# Side-chain edits in a minibinder against the growth inhibitor PemK

The binder covers a surface of the bacterial growth inhibitor PemK made of several loops and the strands beside them. This surface offers exposed backbone groups, a cluster of basic side chains and small hydrophobic patches. The 69-residue minibinder meets it mainly with its β-strands and their connecting loops. All structures and binding outcomes described here come from computation, and none is measured.

Target sequence: MRRGDLVTISLPGDFGKPRPALVIQSDQFIETATVSVLLMTGTLVDAPLIRMDIVPDTDNGLRKPSQIMVDKVMTVRRDKVGEAFGRLDDKTMVSVNRALALFLGFG

Starting binder sequence: GLRILSVKKRKIISKRNGYTNTLYTAEVDNGTIYTFTVITDENGEVVDVEYKDYMFDTLEDFLDYIRSQ

The two are predicted to dock like this:
Amino acid sequence: MRRGDLVTISLPGDFGKPRPALVIQSDQFIETATVSVLLMTGTLVDAPLIRMDIVPDTDNGLRKPSQIMVDKVMTVRRDKVGEAFGRLDDKTMVSVNRALALFLGFG
Amino acid sequence: GLRILSVKKRKIISKRNGYTNTLYTAEVDNGTIYTFTVITDENGEVVDVEYKDYMFDTLEDFLDYIRSQ
């Protein structure tokens, strides 16, 4: 599991089905008990500062048009993180880094 | 459990790339109102239901979740 991987996560209570999330934790922190991710959603809205559109392709493994939710940073126990089903390319991850920097107030 | 009194379509949030995102409410017999999103494909088939941070495969899976509360 690496930064830029798309994984499924199970939320507290295990209600619903595992949902997709983007790993944003640095690869330097692979032994932590938790993993930091951004939730992804199929509920597409026009909010370009906090929603990034991702179109399905063979590399990312998404089945439908999705958005990364830049404002939904979550810390999930590692045992609630499924296997990676896809990965975002480096160009997209640069855009994710810039969106996170803006949302989190980095100068 | 809870008994569902009504399920109502409220408004279309978006239509993009052949998918429609629609806001719904479900009212239950204890007076609680659940607000959720139903995502349908270009054929009108439900592909996901989202409620808070949770995702369900079908509307019935979500309604069963409500009934179990």

Every edit is made in the binder. Each mutant is built from, and compared with, the best design so far, called the working design.

## The binder's sheet and the loop around target T43

The first mutant, D29E, lengthens an acidic loop residue that has no lasting contact with the target. Predicted affinity is essentially unchanged, and the starting sequence remains the working design. E29 also stays clear of the target, which probably explains why the extra methylene makes no difference.

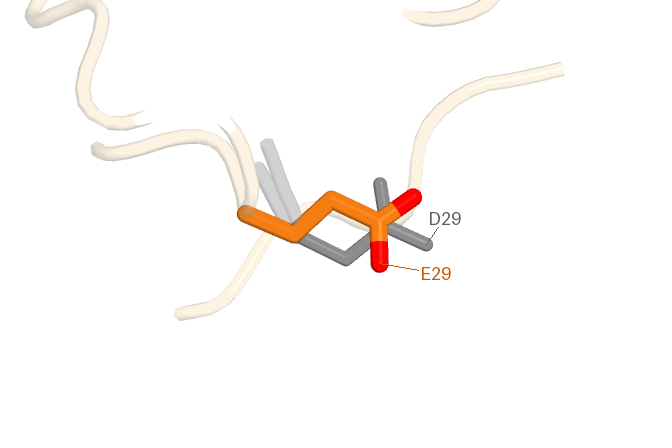
D29E, with no target residue near enough to draw; close-ups show the old side chain in gray, the new one in orange and target residues in blue. Throughout, dashed lines are the polar contacts of just the one model drawn; a bond that most other predictions lack is treated as absent in the text.

T37V alters a strand 3 residue that rests against target T43. The mutant ranks much higher and becomes the working design. V37 keeps the contact with T43, and binder N21 gains a hydrogen bond to the backbone of target G42. Valine has threonine's branched shape with a methyl in place of the hydroxyl, so it may avoid burying a polar group and let the target loop settle against the sheet.

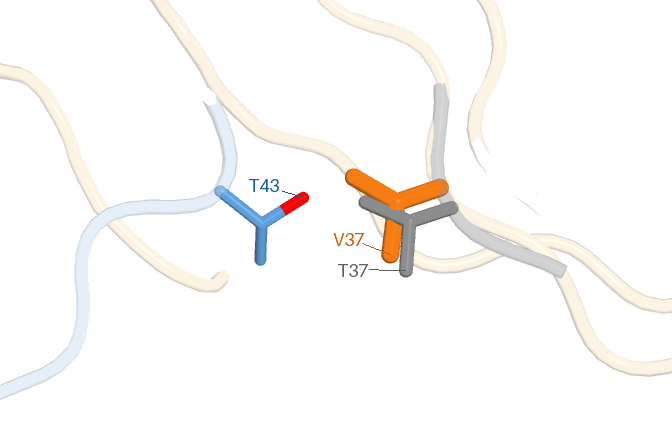
T37V beside target T43.

The next mutant combines V47E and D53Y. V47, on strand 4, only grazes target K17 and K64. Binder D53, in a loop, touches target L39, forms a salt bridge with K72 and hydrogen-bonds through its backbone to R19. The predicted effect is neutral, and neither edit is kept. E47 remains peripheral, while Y53 retains the backbone bond and lies against target L11, L39 and K72. Aromatic packing may make up for the lost salt bridge, although the edits could also offset each other.

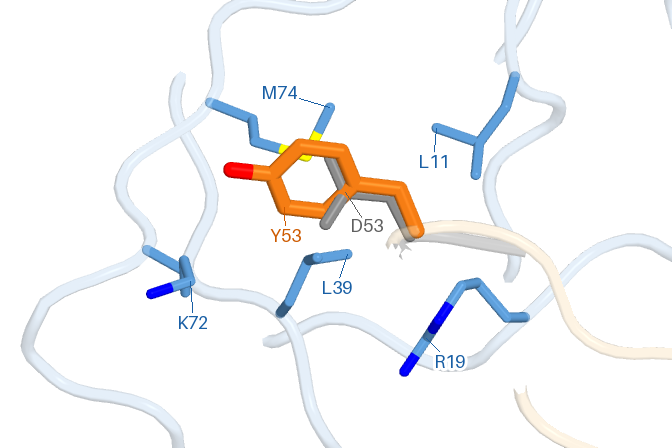
D53Y among target L11, R19, L39, K72 and M74.

Y19I and E50I are made together. Y19, on strand 2, lies against target K64 and P65. E50, on strand 4, hydrogen-bonds to target T41, T43 and the G42 backbone. The calculation strongly disfavors the pair. It finds no reliable placement for the binder, so new contacts cannot be assigned. Isoleucine supplies neither an aromatic face nor side-chain hydrogen bonds, and either loss could be responsible.

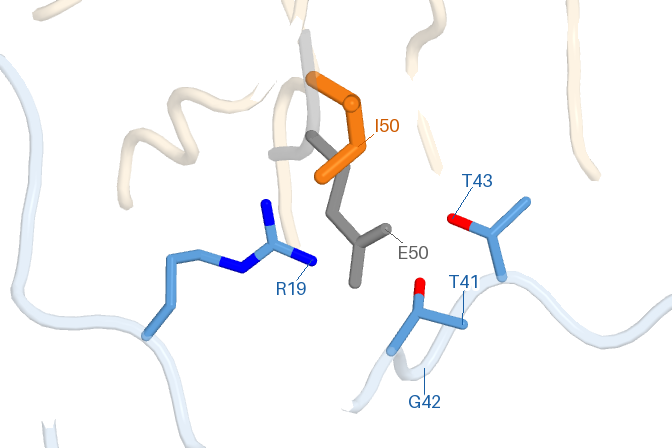
E50I with target R19, T41, G42 and T43.

E50T changes only that glutamate, the partner of target T41, G42 and T43. Predicted affinity is much lower. T50 scarcely reaches T43, and elsewhere binder M55 and D57 lose their packing against target P20 and K17, respectively. Polarity alone therefore seems insufficient: the target loop appears to need a carboxylate on a side chain long enough to reach its hydrogen-bond donors.

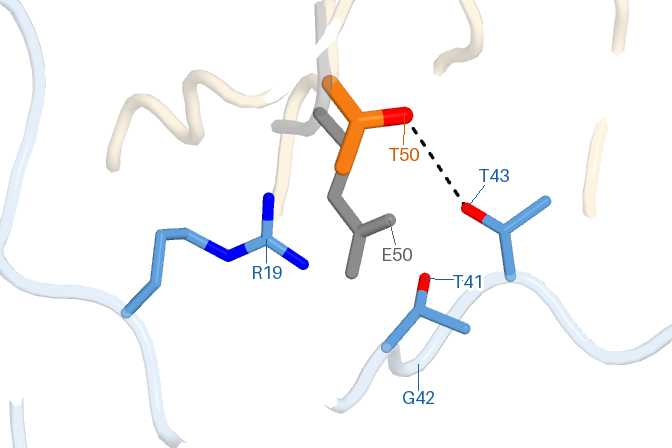
E50T with target R19, T41, G42 and T43.

## Around target R19 and at the periphery

V37T restores threonine opposite target T43, and the accompanying D53E lengthens the binder residue that meets target R19, L39 and K72. This mutant ranks far lower than the working design. E53 keeps the backbone bond to R19 but trades L39 and the K72 salt bridge for contact with target L11. T37 still touches T43, yet binder N21 loses its hydrogen bonds to the backbone of target G42 and L44. Given the earlier result for T37V, the reversal could explain much of the drop, leaving the effect of D53E uncertain.

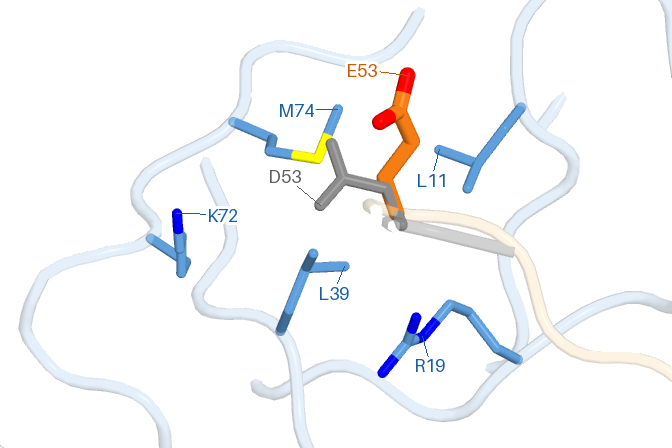
D53E among target L11, R19, L39, K72 and M74.

M55R places a charge on strand 5, where methionine lies across target K17, R19 and P20 and pairs its backbone with that of K17. The predicted effect is strongly negative. R55 preserves the pairing and adds a hydrogen bond to the backbone of target P18, but it loses P20, and binder D48 loses its salt bridge to K17. A positive side chain is probably a poor neighbor for lysine and arginine, whose aliphatic stems methionine can cover without repulsion.

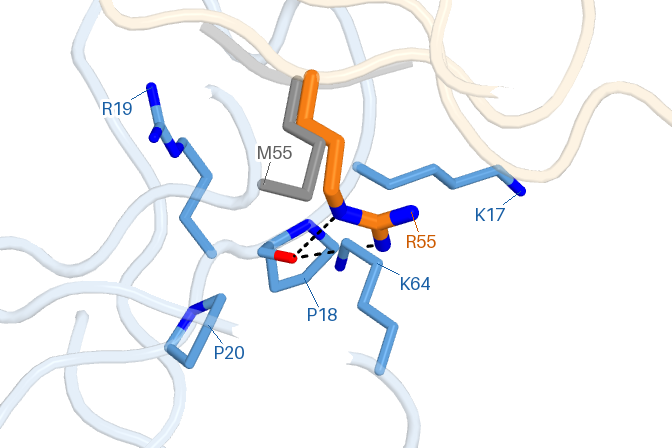
M55R with target K17, P18, R19, P20 and K64.

T40S removes a methyl group from a strand 3 residue with no persistent target contact. The ranking holds about level, and the edit is not carried forward. S40 is likewise uninvolved, so the methyl appears to contribute little to the interface.

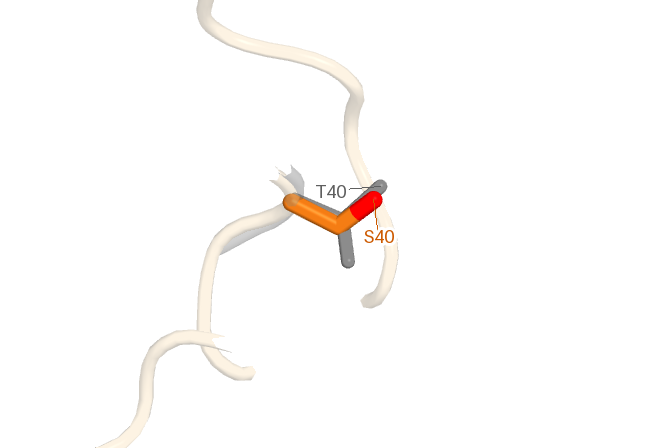
T40S, with no target residue within drawing distance.

## Binder strand 2 and the flanking contacts

Y19M replaces the ring that covers target K64 and P65, while D48S removes a strand 4 carboxylate that forms salt bridges with target K17 and K64. Together they give a much lower predicted affinity. M19 reaches only P65, and S48 merely brushes K64. The target lysines thus lose an acidic partner and K64 loses its aromatic cover, a plausible cause that cannot be apportioned between the edits.

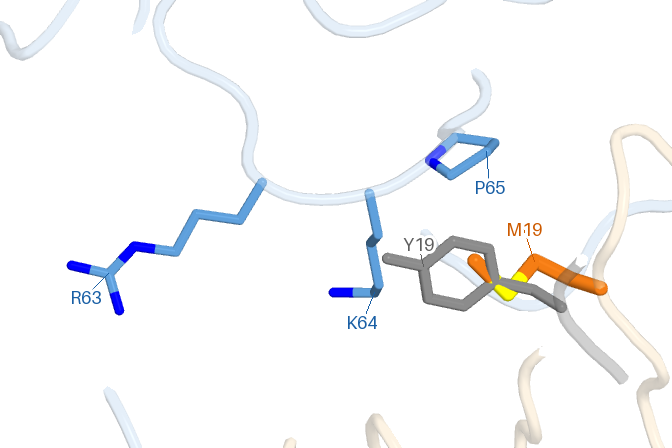
Y19M beside target R63, K64 and P65.

Another mutant pairs Y19E, again opposite target K64 and P65, with Y54Q on strand 5. Y54 sits against target L11 and F15 and hydrogen-bonds to the P12 backbone. The combination is heavily disfavored by the calculation, which yields no dependable model of the complex. Flexible polar side chains probably cannot replace the packing of these rings, although neither edit is tested alone.

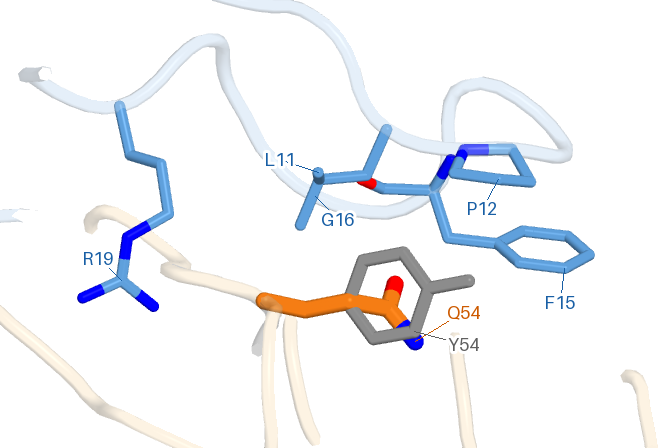
Y54Q, laid onto the earlier design's pose, with target L11, P12, F15, G16 and R19.

V28T introduces a hydroxyl at a strand 2 position that does not engage the target. The calculation shows no clear preference, so valine stays. T28 forms no stable contact either, and its similar shape presumably leaves the sheet undisturbed.

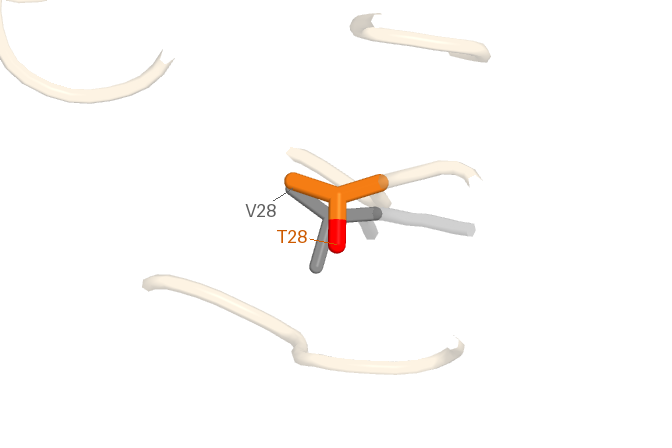
V28T, with no target residue close enough to show.

N21Y and D57E come next. N21, on strand 2, hydrogen-bonds to the backbone of target G42 and L44, and the loop residue D57 forms a salt bridge with target K17. The mutant ranks much lower, and its binding geometry cannot be predicted with confidence. A bulky ring may not fit where the small amide meets the target backbone, but a contribution from the milder D57E cannot be excluded.

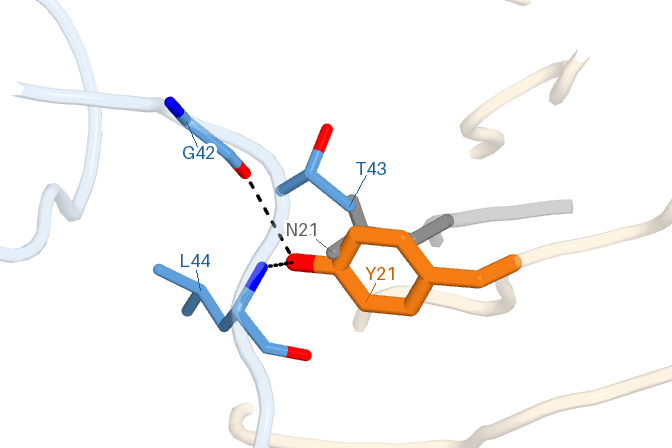
N21Y beside target G42, T43 and L44.

## From target P65 to target G16

N17Y enlarges a loop residue that touches target P65, and K52G, in the same mutant, removes a loop lysine that only skims target R19. Predicted affinity is higher, and both edits join V37 in the working design. Y17 spreads over target L44, D53, V55 and P65 and hydrogen-bonds to that aspartate, while G52 remains marginal. The ring appears to suit a hydrophobic patch with a polar edge. Removing a positive charge near R19 could also help, so the credit belongs to the pair.

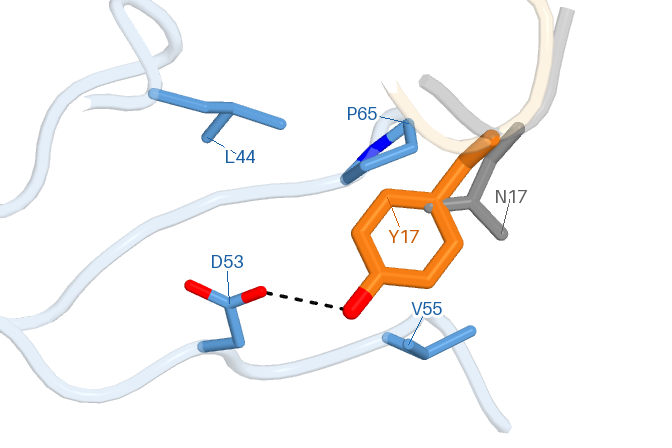
N17Y among target L44, D53, V55 and P65.

R16Y is combined with F56W. R16, on strand 1, touches target L44, hydrogen-bonds to the V45 backbone and forms a salt bridge with target D53. F56, on strand 5, rests on target G16. The predicted effect is large and negative. Y16 contacts target L44 and P65 but makes none of arginine's polar interactions, and binder Y17 loses its hold on target L44 and D53. Because W56 still covers G16, the contacts point toward R16Y, without isolating it.

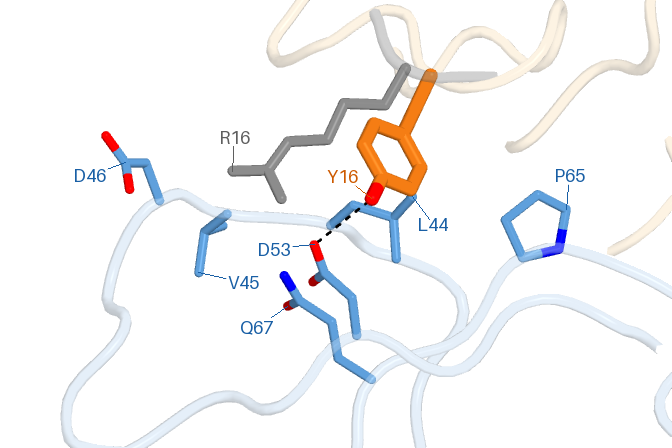
R16Y with target L44, V45, D46, D53, P65 and Q67.

F56Y adds a hydroxyl to the ring lying on target G16. The mutant ranks about the same, and phenylalanine is retained. Y56 makes the same contact, which suggests that the flat ring does the work against glycine and the hydroxyl adds little.

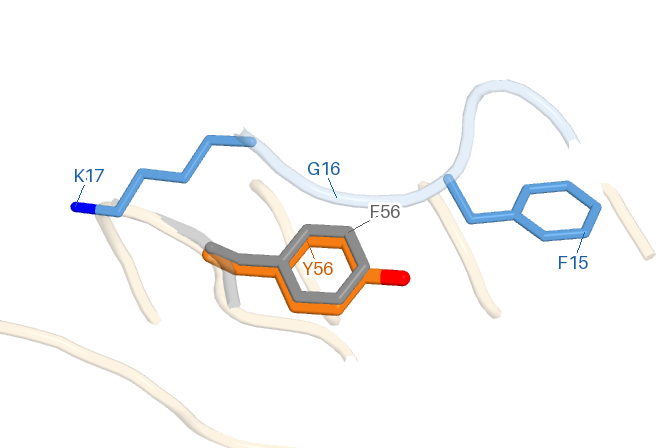
F56Y beside target F15, G16 and K17.

N21F and D53W put aromatic residues at two polar positions. Binder N21 bonds to the backbone of target G42 and L44 and touches T43, while binder D53 meets target R19, L39 and K72. Predicted affinity is far lower, and no trustworthy arrangement of the complex emerges. The result echoes the mutant containing N21Y and suggests crowding at position 21, though tryptophan at 53 may also be too large.

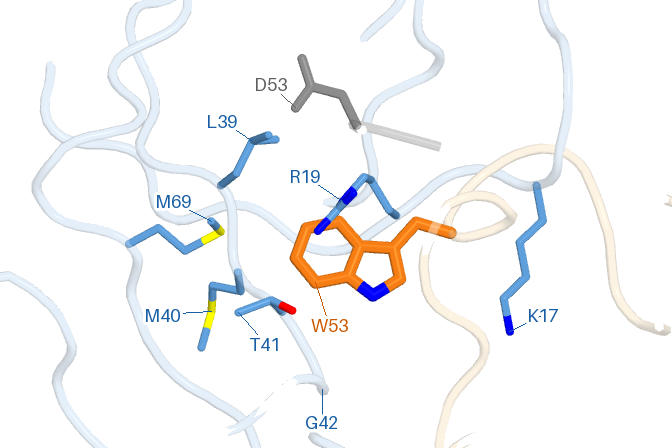
D53W, laid onto the earlier design's pose, with target K17, R19, L39, M40, T41, G42 and M69.

I39L moves the branch point of a strand 3 side chain that sits against target G42. The mutant ranks lower and is set aside. L39 contacts target K64 instead. Binder E50 gains a hydrogen bond to the backbone of target T43, but binder Y19 loses contact with K64 and binder D48 loses its salt bridge to target K17. Leucine seems to intrude on neighboring contacts that isoleucine leaves intact.

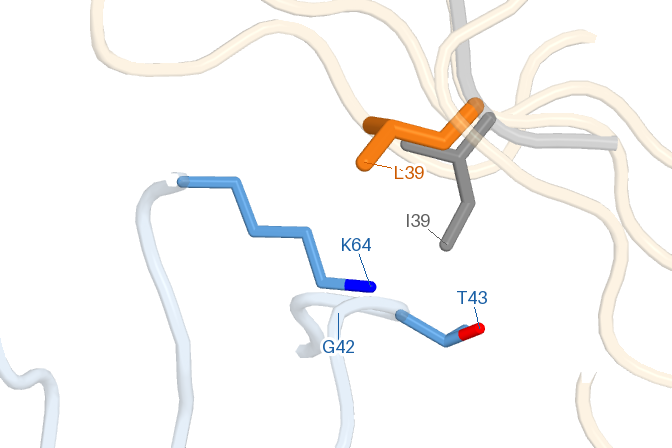
I39L with target G42, T43 and K64.

## The interface as a whole

The best design carries T37V, N17Y and K52G. It ranks far higher than the starting design, and its interface is predicted with confidence.

Final binder sequence: GLRILSVKKRKIISKRYGYTNTLYTAEVDNGTIYTFVVITDENGEVVDVEYGDYMFDTLEDFLDYIRSQ

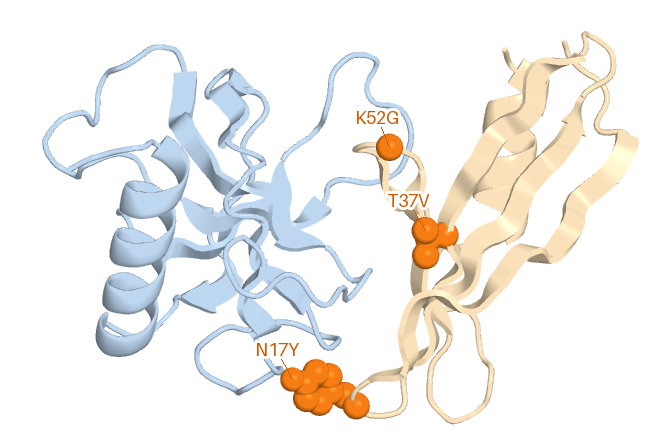
The final complex, with the target in pale blue, the binder in pale orange and side chains that differ from the start as orange spheres.

The predictions favor a close fit to the target loop from T41 to L44. Single edits support a long acidic side chain at binder position 50, valine over threonine at 37 and isoleucine over leucine at 39. They also favor neutral methionine over arginine at 55, next to target K17 and R19. Phenylalanine and tyrosine serve about equally at binder position 56, and conservative edits at 28, 29 and 40 make little difference.

Paired edits give less certain guidance. They point to a small hydrogen-bonding amide at binder position 21, arginine at 16 opposite target D53, and an acid at 48 between the target lysines. They also suggest tyrosines at binder positions 17, 19 and 54 to cover the hydrophobic patches. The changes to avoid, on these predictions, are bulky rings at 21, a short or nonpolar residue at 50, positive charge at 55, and loss of the aromatic and acidic partners of target K64.